The target is the amino acid permease-associated region from Euzebya.

Target sequence: MPRYLVVANLTLGGEHLLEVLRERAEDPEARFHVLAPTSAAPDGFHMHDEEEATIDAHRRLKESMRRFGELGVKEVTGELGSSRPNDAIGDVIRANSHDTFDEIILSTLPAGPSKWIAMDLPRRVERSHGIPVTHLEAPKS

Starting minibinder sequence: NIKVSPSSALAKRIRSRYLYHYKKAKGLKKGSKERRKLMRRMKQLAAILNEDQLKILLREIREIDQ

Co-folded model of the target and the binder:
Amino acid sequence: MPRYLVVANLTLGGEHLLEVLRERAEDPEARFHVLAPTSAAPDGFHMHDEEEATIDAHRRLKESMRRFGELGVKEVTGELGSSRPNDAIGDVIRANSHDTFDEIILSTLPAGPSKWIAMDLPRRVERSHGIPVTHLEAPKS
Amino acid sequence: NIKVSPSSALAKRIRSRYLYHYKKAKGLKKGSKERRKLMRRMKQLAAILNEDQLKILLREIREIDQ
């Protein structure tokens, strides 16, 4: 049964991400686990802004999971992760060693504003964990 | 009902921020604007925690009060 780790924050509400998940949901045995790292902002924030970023990420994640739950898949779960996306992904993978992921869907802002692209996150994640990474860049509005 | 909860490490940071605001609010005048702002932020933080994480927070609050 395919299990997907979906990694996103600011792009959680995007139609392009929903379309990809809808394609994966054509398999009724598909399961999604959605990880929102809490500090994906391109400009980096001061420490006192980290609290607001966490609250905002929580709200975005809850709203998006309702939409993903309507896809008719076997399971949709979600969690907030640490502010460092590579660490957040590692924590989730380690916590799920007995029910592993078959694919990581990494949804980012476009190149330029995306710090995740600038740090080469998709390649680093795939090399670190040996799980195929599908990188989705949000389109410009 | 869809459940979203923070990781254990993030939950610890959220509880620490809550307790920081809690200690500060205890020293403020009842009904003050600053105290209401802190209480509102505490409510937002608590809403992120799951039931077990809230139990831990409640225990930590009791330790501060005693």
């Amino acid at each position: 049964m395919p299990r997907y780790l979906v990694v996103a924050n600011l792009t959680l509400g995007g139609e392009h991400l929903l379309e990809v998940l809808r394609e994966r949901a054509e398999d009724p045995e598909a399961r999604f686990h959605v990880l929102a790292p809490t500090s994906a902002a391109p400009d980096g924030f001061h420490m006192h802004d980290e609290e607001e970023a966490t609250i905002d990420a929580h709200r975005r994640l809850k709203e998006s999971m309702r939409r993903f739950g309507e896809l008719g898949v076997k399971e949709v779960t979600g969690e907030l992760g640490s502010s460092r996306p590579n660490d957040a992904i590692g924590d989730v993978i380690r916590a799920n060693s007995h029910d592993t992921f078959d694919e990581i869907i990494l949804s980012t802002l476009p190149a330029g504003p995306s710090k995740w692209i600038a740090m080469d996150l998709p390649r680093r994640v795939e090399r670190s964990h040996g799980i195929p990474v599908t990188h989705l860049e949000a389109p410009k509005s | 009902n869809i459940k979203v909860s923070p990781s254990s490490a993030l939950a610890k940071r959220i509880r620490s921020r809550y307790l920081y605001h809690y200690k500060k609010a205890k020293g403020l005048k009842k009904g003050s604007k600053e105290r209401r702002k802190l209480m509102r932020r505490m409510k937002q933080l608590a809403a992120i925690l799951n039931e077990d994480q809230l139990k831990i927070l409640l225990r930590e609050i009791r330790e501060i009060d005693q």

Every structure and binding outcome described here is a computational prediction, not a measurement.

## Variant 1

Are the binder edits R13K and A47D likely to harm binding?

Result: No, they are predicted to help. In the binder's first helix, Arg13 grazes target Glu50, Ser82 and Ser83, whereas Lys13 has no lasting contact. In its second helix, position 47 only brushes target His58 before and after. Binder Leu10 gains packing against target Thr54, which may contribute, but the edited residues' own contacts do not explain the gain. This variant becomes the baseline, the design on which edits are made.

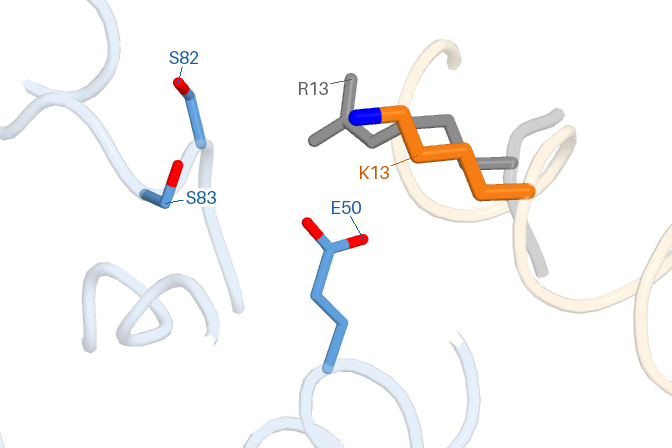
R13K beside target Glu50, Ser82 and Ser83, with the old side chain gray, the new one orange and target residues blue. In every panel, a dashed line is a polar contact in that particular model; the text follows the consensus of the predictions, so the two can differ.

## Variant 2

With I2V, R41Q, Q44Y and L45P, would you expect a stronger or weaker binder?

Result: Much weaker, by prediction, with no reliable placement on the target. In the baseline, binder Ile2 rests on target Met65, while binder Arg41, Gln44 and Leu45 surround target Ile55. Arg41 also forms salt bridges with target Glu51 and Glu52. Glutamine lacks that charge and proline probably disrupts the second helix, though neither effect is isolated. The baseline stays.

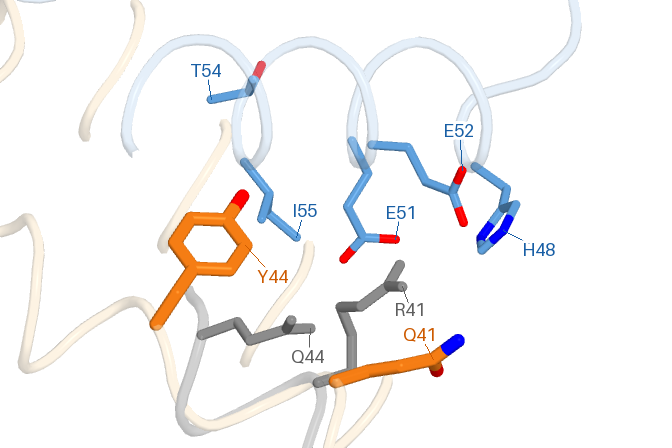
R41Q and Q44Y laid onto the earlier design's pose, with target His48, Glu51, Glu52, Thr54 and Ile55.

## Variant 3

Is binding lost with K3P, S5A, L10M and H21S?

Result: Yes, predicted binding declines sharply, and no trustworthy complex emerges. The baseline's short strand makes backbone hydrogen bonds from Lys3 to target Gly78 and from Ser5 to target Gly78 and Leu80. Binder Leu10 lies against target Thr54 and Leu80, and binder His21 hydrogen-bonds to target Glu51. Proline suits strand pairing poorly and serine may be too short to replace His21, so several causes are plausible. The edits are dropped.

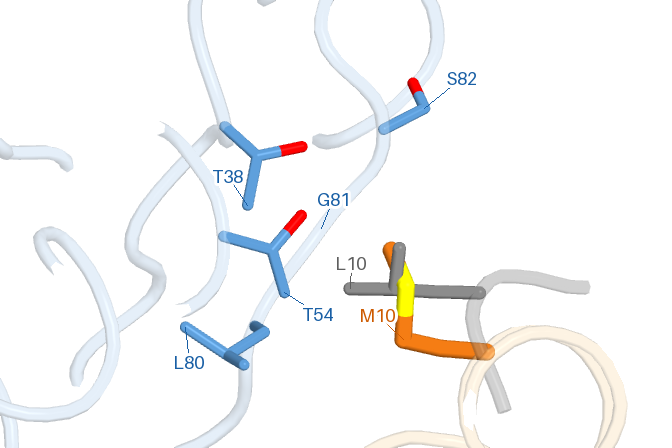
L10M among target Thr38, Thr54, Leu80, Gly81 and Ser82.

## Variant 4

Can you tell whether the variant with I14H and Q44S gains or loses affinity?

Result: It loses much of its predicted affinity, and its position on the target becomes uncertain. Beforehand, binder Ile14 and Gln44 meet Thr54 and Ile55, respectively, on the target helix. A polar ring at 14 and a shorter side chain at 44 could each spoil this fit. The baseline is kept.

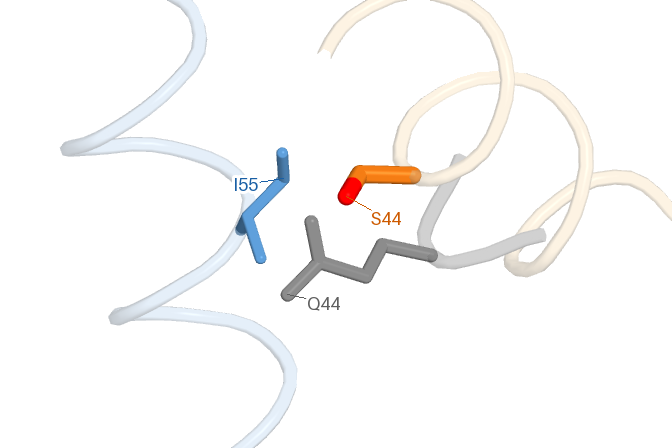
Q44S beside target Ile55.

## Variant 5

Are L19A, L28A, R35W and N50G likely to harm binding?

Result: No, they are predicted to be beneficial. None of these binder positions keeps a contact with the target before or after, so contacts do not explain the gain. An effect on the binder's own fold is possible, such as glycine easing the loop at 50. All four edits enter the baseline.

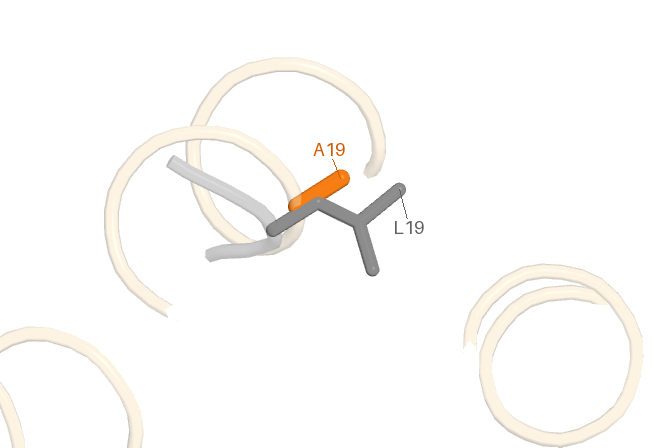
L19A, with no target residue near enough to be drawn.

## Variant 6

If V4S and R41H were made, would you call the result a stronger or weaker binder?

Result: Far weaker, as modelled. Binder Val4 nestles against target Leu61 and Gly78, while the small, polar Ser4 only skims that area. His41 scarcely reaches target Glu51, giving up arginine's two salt bridges and its packing on target Ile55. Binder Leu10 also leaves target Thr54. Lost nonpolar packing and lost charge pairing may both matter. Neither edit is kept.

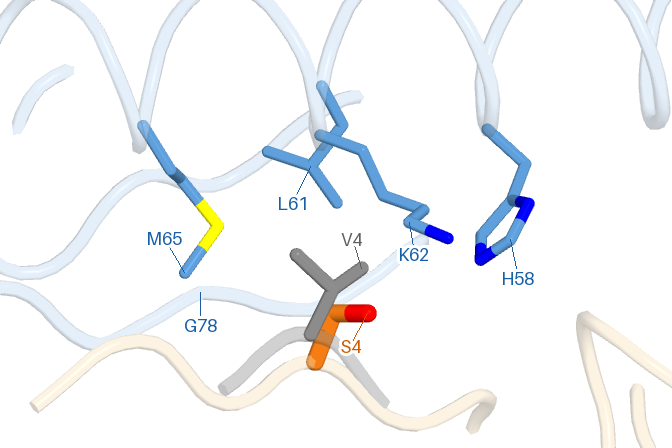
V4S among target His58, Leu61, Lys62, Met65 and Gly78.

## Variant 7

Is binding lost with K3N and L45Y?

Result: Yes, computed binding falls steeply. Tyr45 hydrogen-bonds to target Glu51 but lacks leucine's contact with target Ile55. The binder shifts, bringing its Ile2 against target His58, Leu61 and Lys62. Binder positions 3 and 5 lose their backbone bonds to the target strand, and Val4 leaves target Leu61. The bulky tyrosine may push the binder out of alignment, though it is not tested alone. The baseline stands.

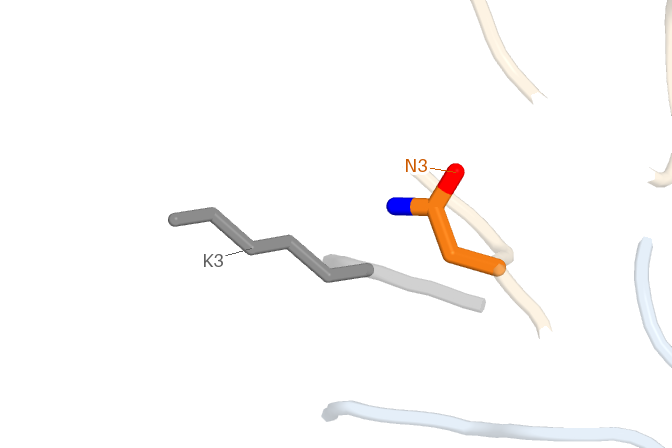
K3N with the old binder laid onto the new pose and no target residue near enough to be drawn.

## Variant 8

Does the variant with S7G and R17P gain or lose affinity?

Result: It is predicted to lose a great deal. Gly7 lacks serine's backbone bond to target Leu80. Pro17 touches target Glu51 but loses arginine's salt bridge to it and its packing on target Met47. The binder shifts, and its strand's bonds to target Gly78 break. A more flexible loop and a proline within the first helix could both unsettle the interface. The edits are discarded.

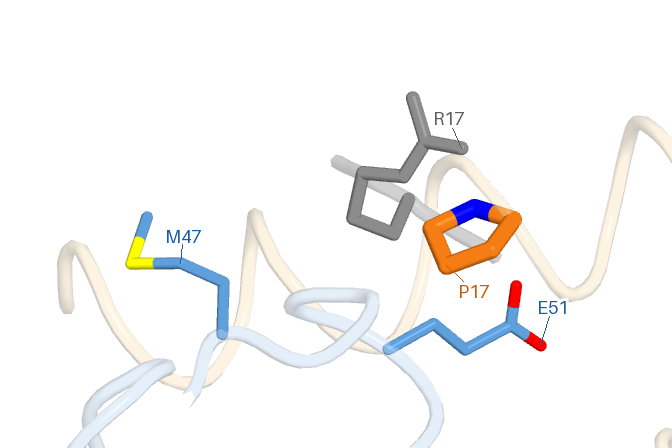
R17P beside target Met47 and Glu51.

## Variant 9

Are S8P and I14L likely to be harmful to binding?

Result: No, predicted binding improves. Leu14 settles against target Thr54, which Ile14 only grazes in the baseline, suggesting that leucine's shape fits better. Pro8 lightly touches target Glu79, where serine has no stable contact, and sits at the start of the first helix, a place that often suits proline. Binder Leu45 loses its packing on target Ile55. Either edit could account for the gain, and both join the baseline.

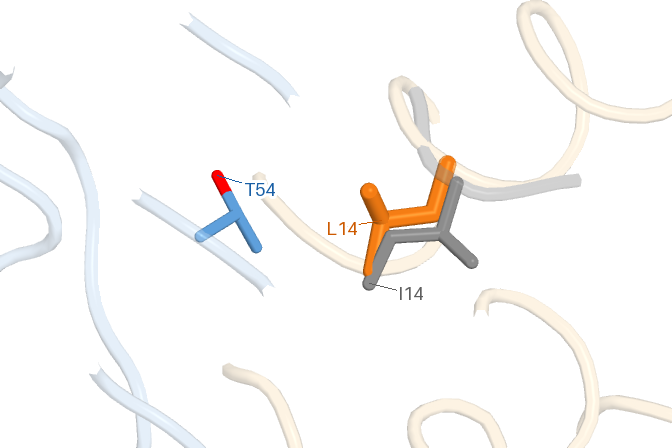
I14L beside target Thr54.

## Variant 10

Would L10E and I48M make a stronger or weaker binder?

Result: A much weaker one, according to the prediction. Binder position 10 trades packing on target Leu80 for contact with Gly81. Met48 keeps isoleucine's contacts with target Ile55 and His58 and adds Thr54. Binder Arg17 gains a salt bridge to target Glu50, and binder Tyr20 reaches target Met47. Placing a charge at a formerly hydrophobic contact may outweigh these additions. The baseline is unchanged.

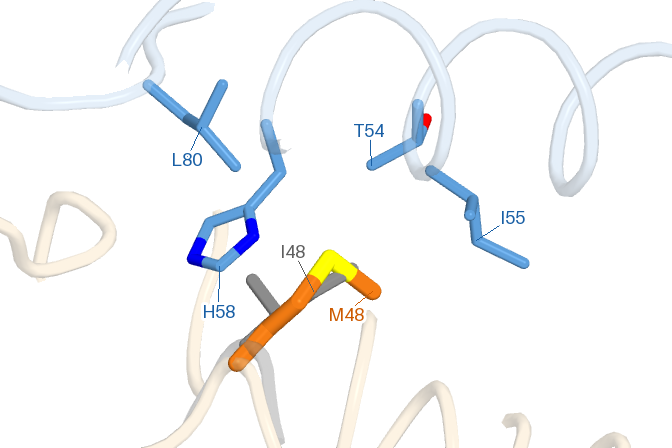
I48M among target Thr54, Ile55, His58 and Leu80.

## Variant 11

Is binding lost with S7D and R17K?

Result: Yes, modelled binding drops greatly. Asp7 keeps the backbone bond to target Leu80 and adds a hydrogen bond to the backbone of target Ser82. However, its packing moves from target Glu79 to Gly81, and its negative charge lies near target Asp91. Lys17 touches target Glu51 without arginine's salt bridge. Added repulsion and lost attraction are both plausible causes. Neither edit carries forward.

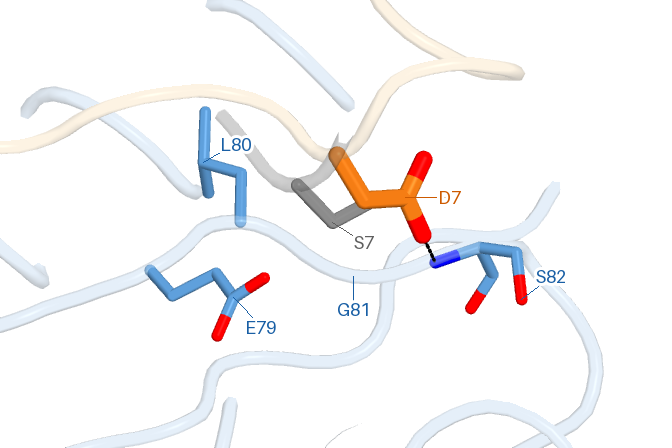
S7D beside target Glu79, Leu80, Gly81 and Ser82.

## Variant 12

Can you tell whether the variant with K3Q and I48M gains or loses affinity?

Result: It loses predicted affinity. Gln3 lacks the backbone bond to target Gly78, and binder Ser7 comes away from target Glu79. Met48 again adds contact with target Thr54, and again the variant is no better for it. Looser strand pairing may be responsible, but methionine cannot be ruled out. The baseline remains.

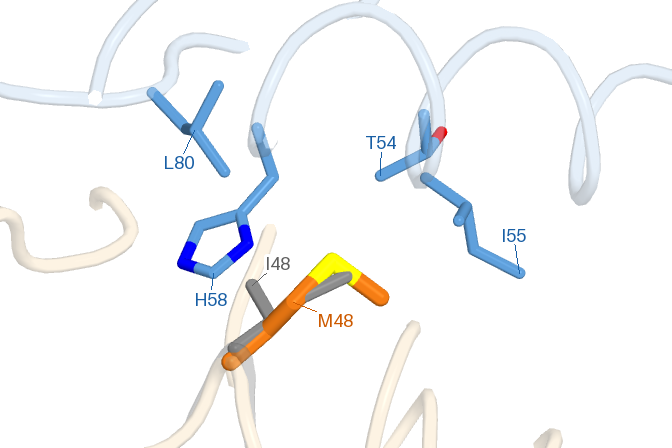
I48M with target Thr54, Ile55, His58 and Leu80.

## Variant 13

Are K3N and S5K likely to harm binding?

Result: No, they are predicted to be about neutral. Asn3 retains the bond to target Gly78, and Lys5 retains those to target Gly78 and Leu80. These bonds use backbone atoms, which probably explains the tolerance for new side chains. This also points toward L45Y as the main problem in variant 7, although the baseline there differs. The edits are not adopted.

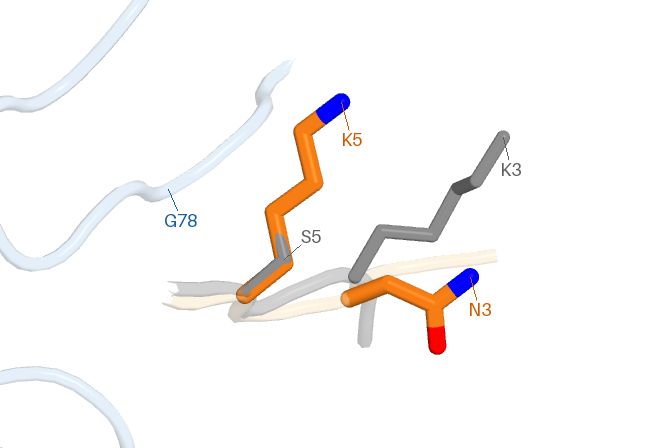
S5K and K3N beside target Gly78.

## Variant 14

With K3E and Q44K, would you expect a stronger or weaker binder?

Result: Weaker, as computed. Glu3 still bonds to target Gly78 and Lys44 still lies against target Ile55, so their own contacts do not explain the decline. Binder Arg41, however, stops packing against target Glu51 and Ile55, perhaps disturbed by a new positive charge one helical turn away. The baseline is retained.

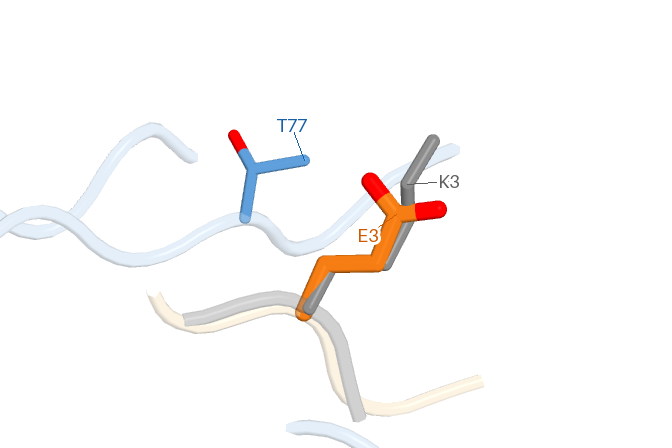
K3E beside target Thr77.

## Variant 15

Is binding lost with V4A and A9F?

Result: Yes, a large decline is predicted. Binder Val4 contacts target Leu61, Lys62 and Gly78, but alanine reaches only Leu61. In the first helix, Phe9 finds no steady partner, whereas Ala9 brushes target Asp91. Binder Leu45 regains target Ile55, while binder Ser7 loses target Glu79. Together with variant 6, this suggests that position 4 needs valine's nonpolar bulk, though neither variant isolates it. Both edits are dropped.

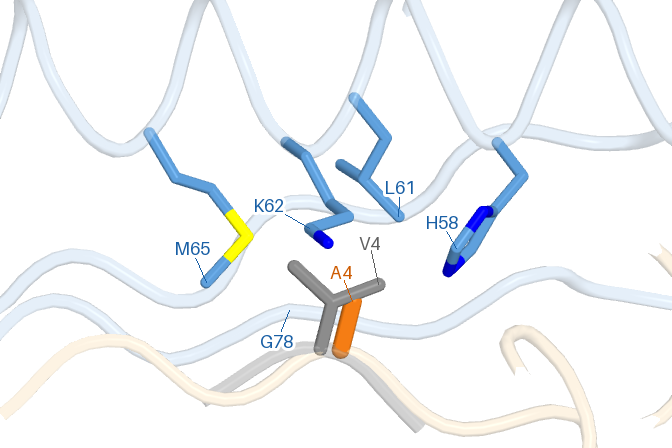
V4A among target His58, Leu61, Lys62, Met65 and Gly78.

## Variant 16

Does the variant with S7Y, P8K, H21K and I48N gain or lose affinity?

Result: Its expected affinity falls sharply, with no dependable binding arrangement. In the baseline, binder Ser7 and Pro8 lie by target Glu79, binder His21 hydrogen-bonds to target Glu51, and binder Ile48 covers target Ile55 and His58. Tyrosine may crowd the loop and asparagine may be too polar to replace isoleucine, but the four effects cannot be separated. The baseline stays.

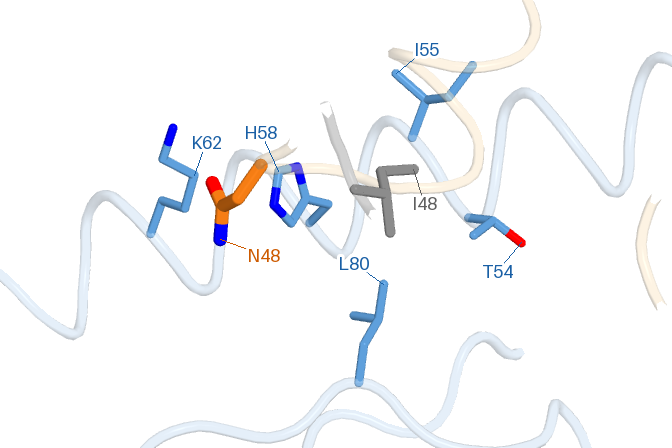
I48N laid onto the earlier design's pose, with target Thr54, Ile55, His58, Lys62 and Leu80.

## Variant 17

Are R41K and D47R likely to be harmful to binding?

Result: Yes, they are predicted to be harmful. Lys41 remains positive but only grazes target Glu51, losing both salt bridges and the packing on target Ile55. Arg47 makes just glancing contact with target His58 and Lys62. Arginine's reach and broad charged tip probably matter at 41, though the charge reversal at 47 may also contribute. Neither edit is kept.

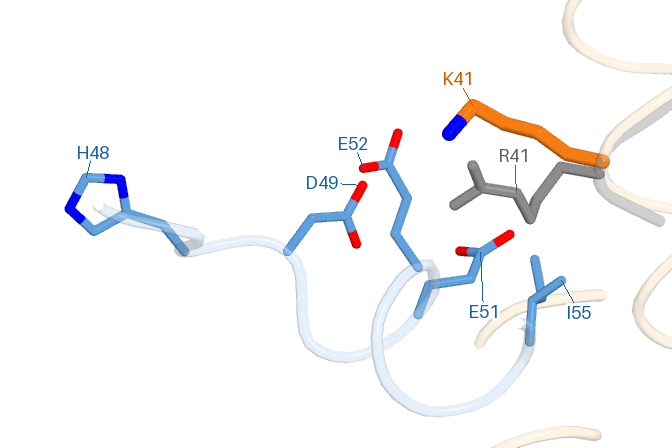
R41K among target His48, Asp49, Glu51, Glu52 and Ile55.

## Variant 18

Would K3D, L10R, L45Y and D47S make a stronger or weaker binder?

Result: A far weaker one is predicted, with no convincing pose. In the baseline, binder Lys3 bonds to target Gly78 and binder Leu10 rests on target Leu80, while binder Leu45 and Asp47 barely reach the target. A charge at 10 and tyrosine at 45 echo variants 10 and 7, making both plausible causes. The edits are discarded.

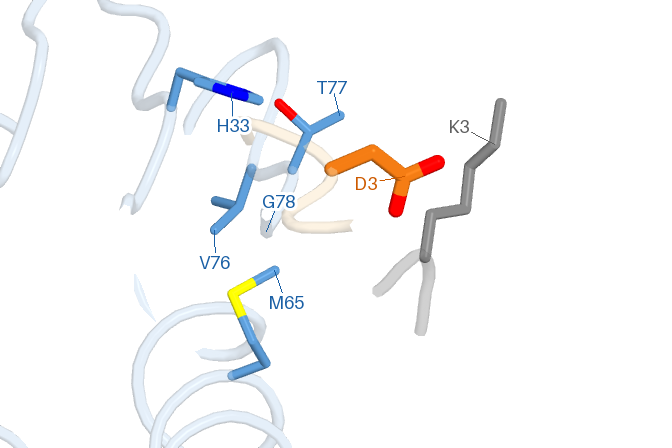
K3D laid onto the earlier design's pose, with target His33, Met65, Val76, Thr77 and Gly78.

## What the target wants

The best design is variant 9, which carries S8P, R13K, I14L, L19A, L28A, R35W, A47D and N50G. It is predicted to bind far better than the start, and its interface is modelled with confidence.

Final sequence: NIKVSPSPALAKKLRSRYAYHYKKAKGAKKGSKEWRKLMRRMKQLADILGEDQLKILLREIREIDQ

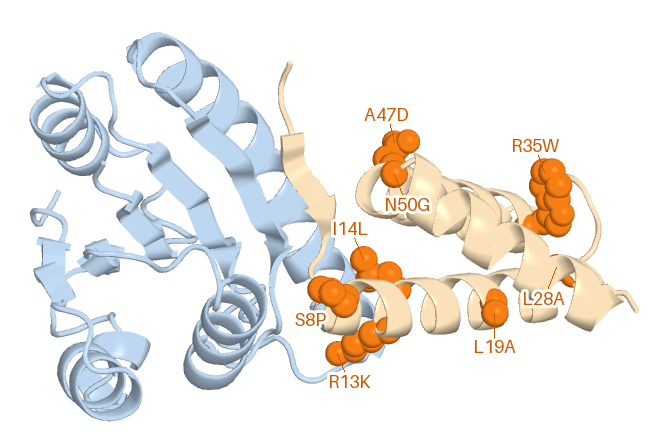
The final complex, with the target pale blue, the binder pale orange and side chains that differ from the start as orange spheres.

The predictions favor a binder that pairs with the target's strand while covering the neighboring helix. Binder positions 3, 5 and 7 supply backbone hydrogen bonds to target Gly78 and Leu80, and positions 3 and 5 accept some side-chain variation.

For packing, they favor medium-sized hydrophobic side chains on the binder: Ile2 against target Met65 and Arg66, Val4 against Leu61 and Lys62, Leu10 against Leu80, Leu14 against Thr54, and Ile48 against Ile55 and His58. Neutral binder Gln44 also covers target Ile55.

The acidic end of the target helix suits positive and hydrogen-bonding partners. Binder Arg17, His21 and Arg41 converge on target Glu51, and Arg41 also pairs with Glu52. In the final model, binder Lys13 forms a salt bridge with target Glu50.

Since every variant combines edits, the cautions are inferences. The predictions argue against lysine in place of arginine at binder positions 17 and 41, smaller residues at 4, charge at 10, an acidic residue at 7 and tyrosine at 45. They also disfavor proline in the strand or within a helix, although it is accepted at the start of the first helix.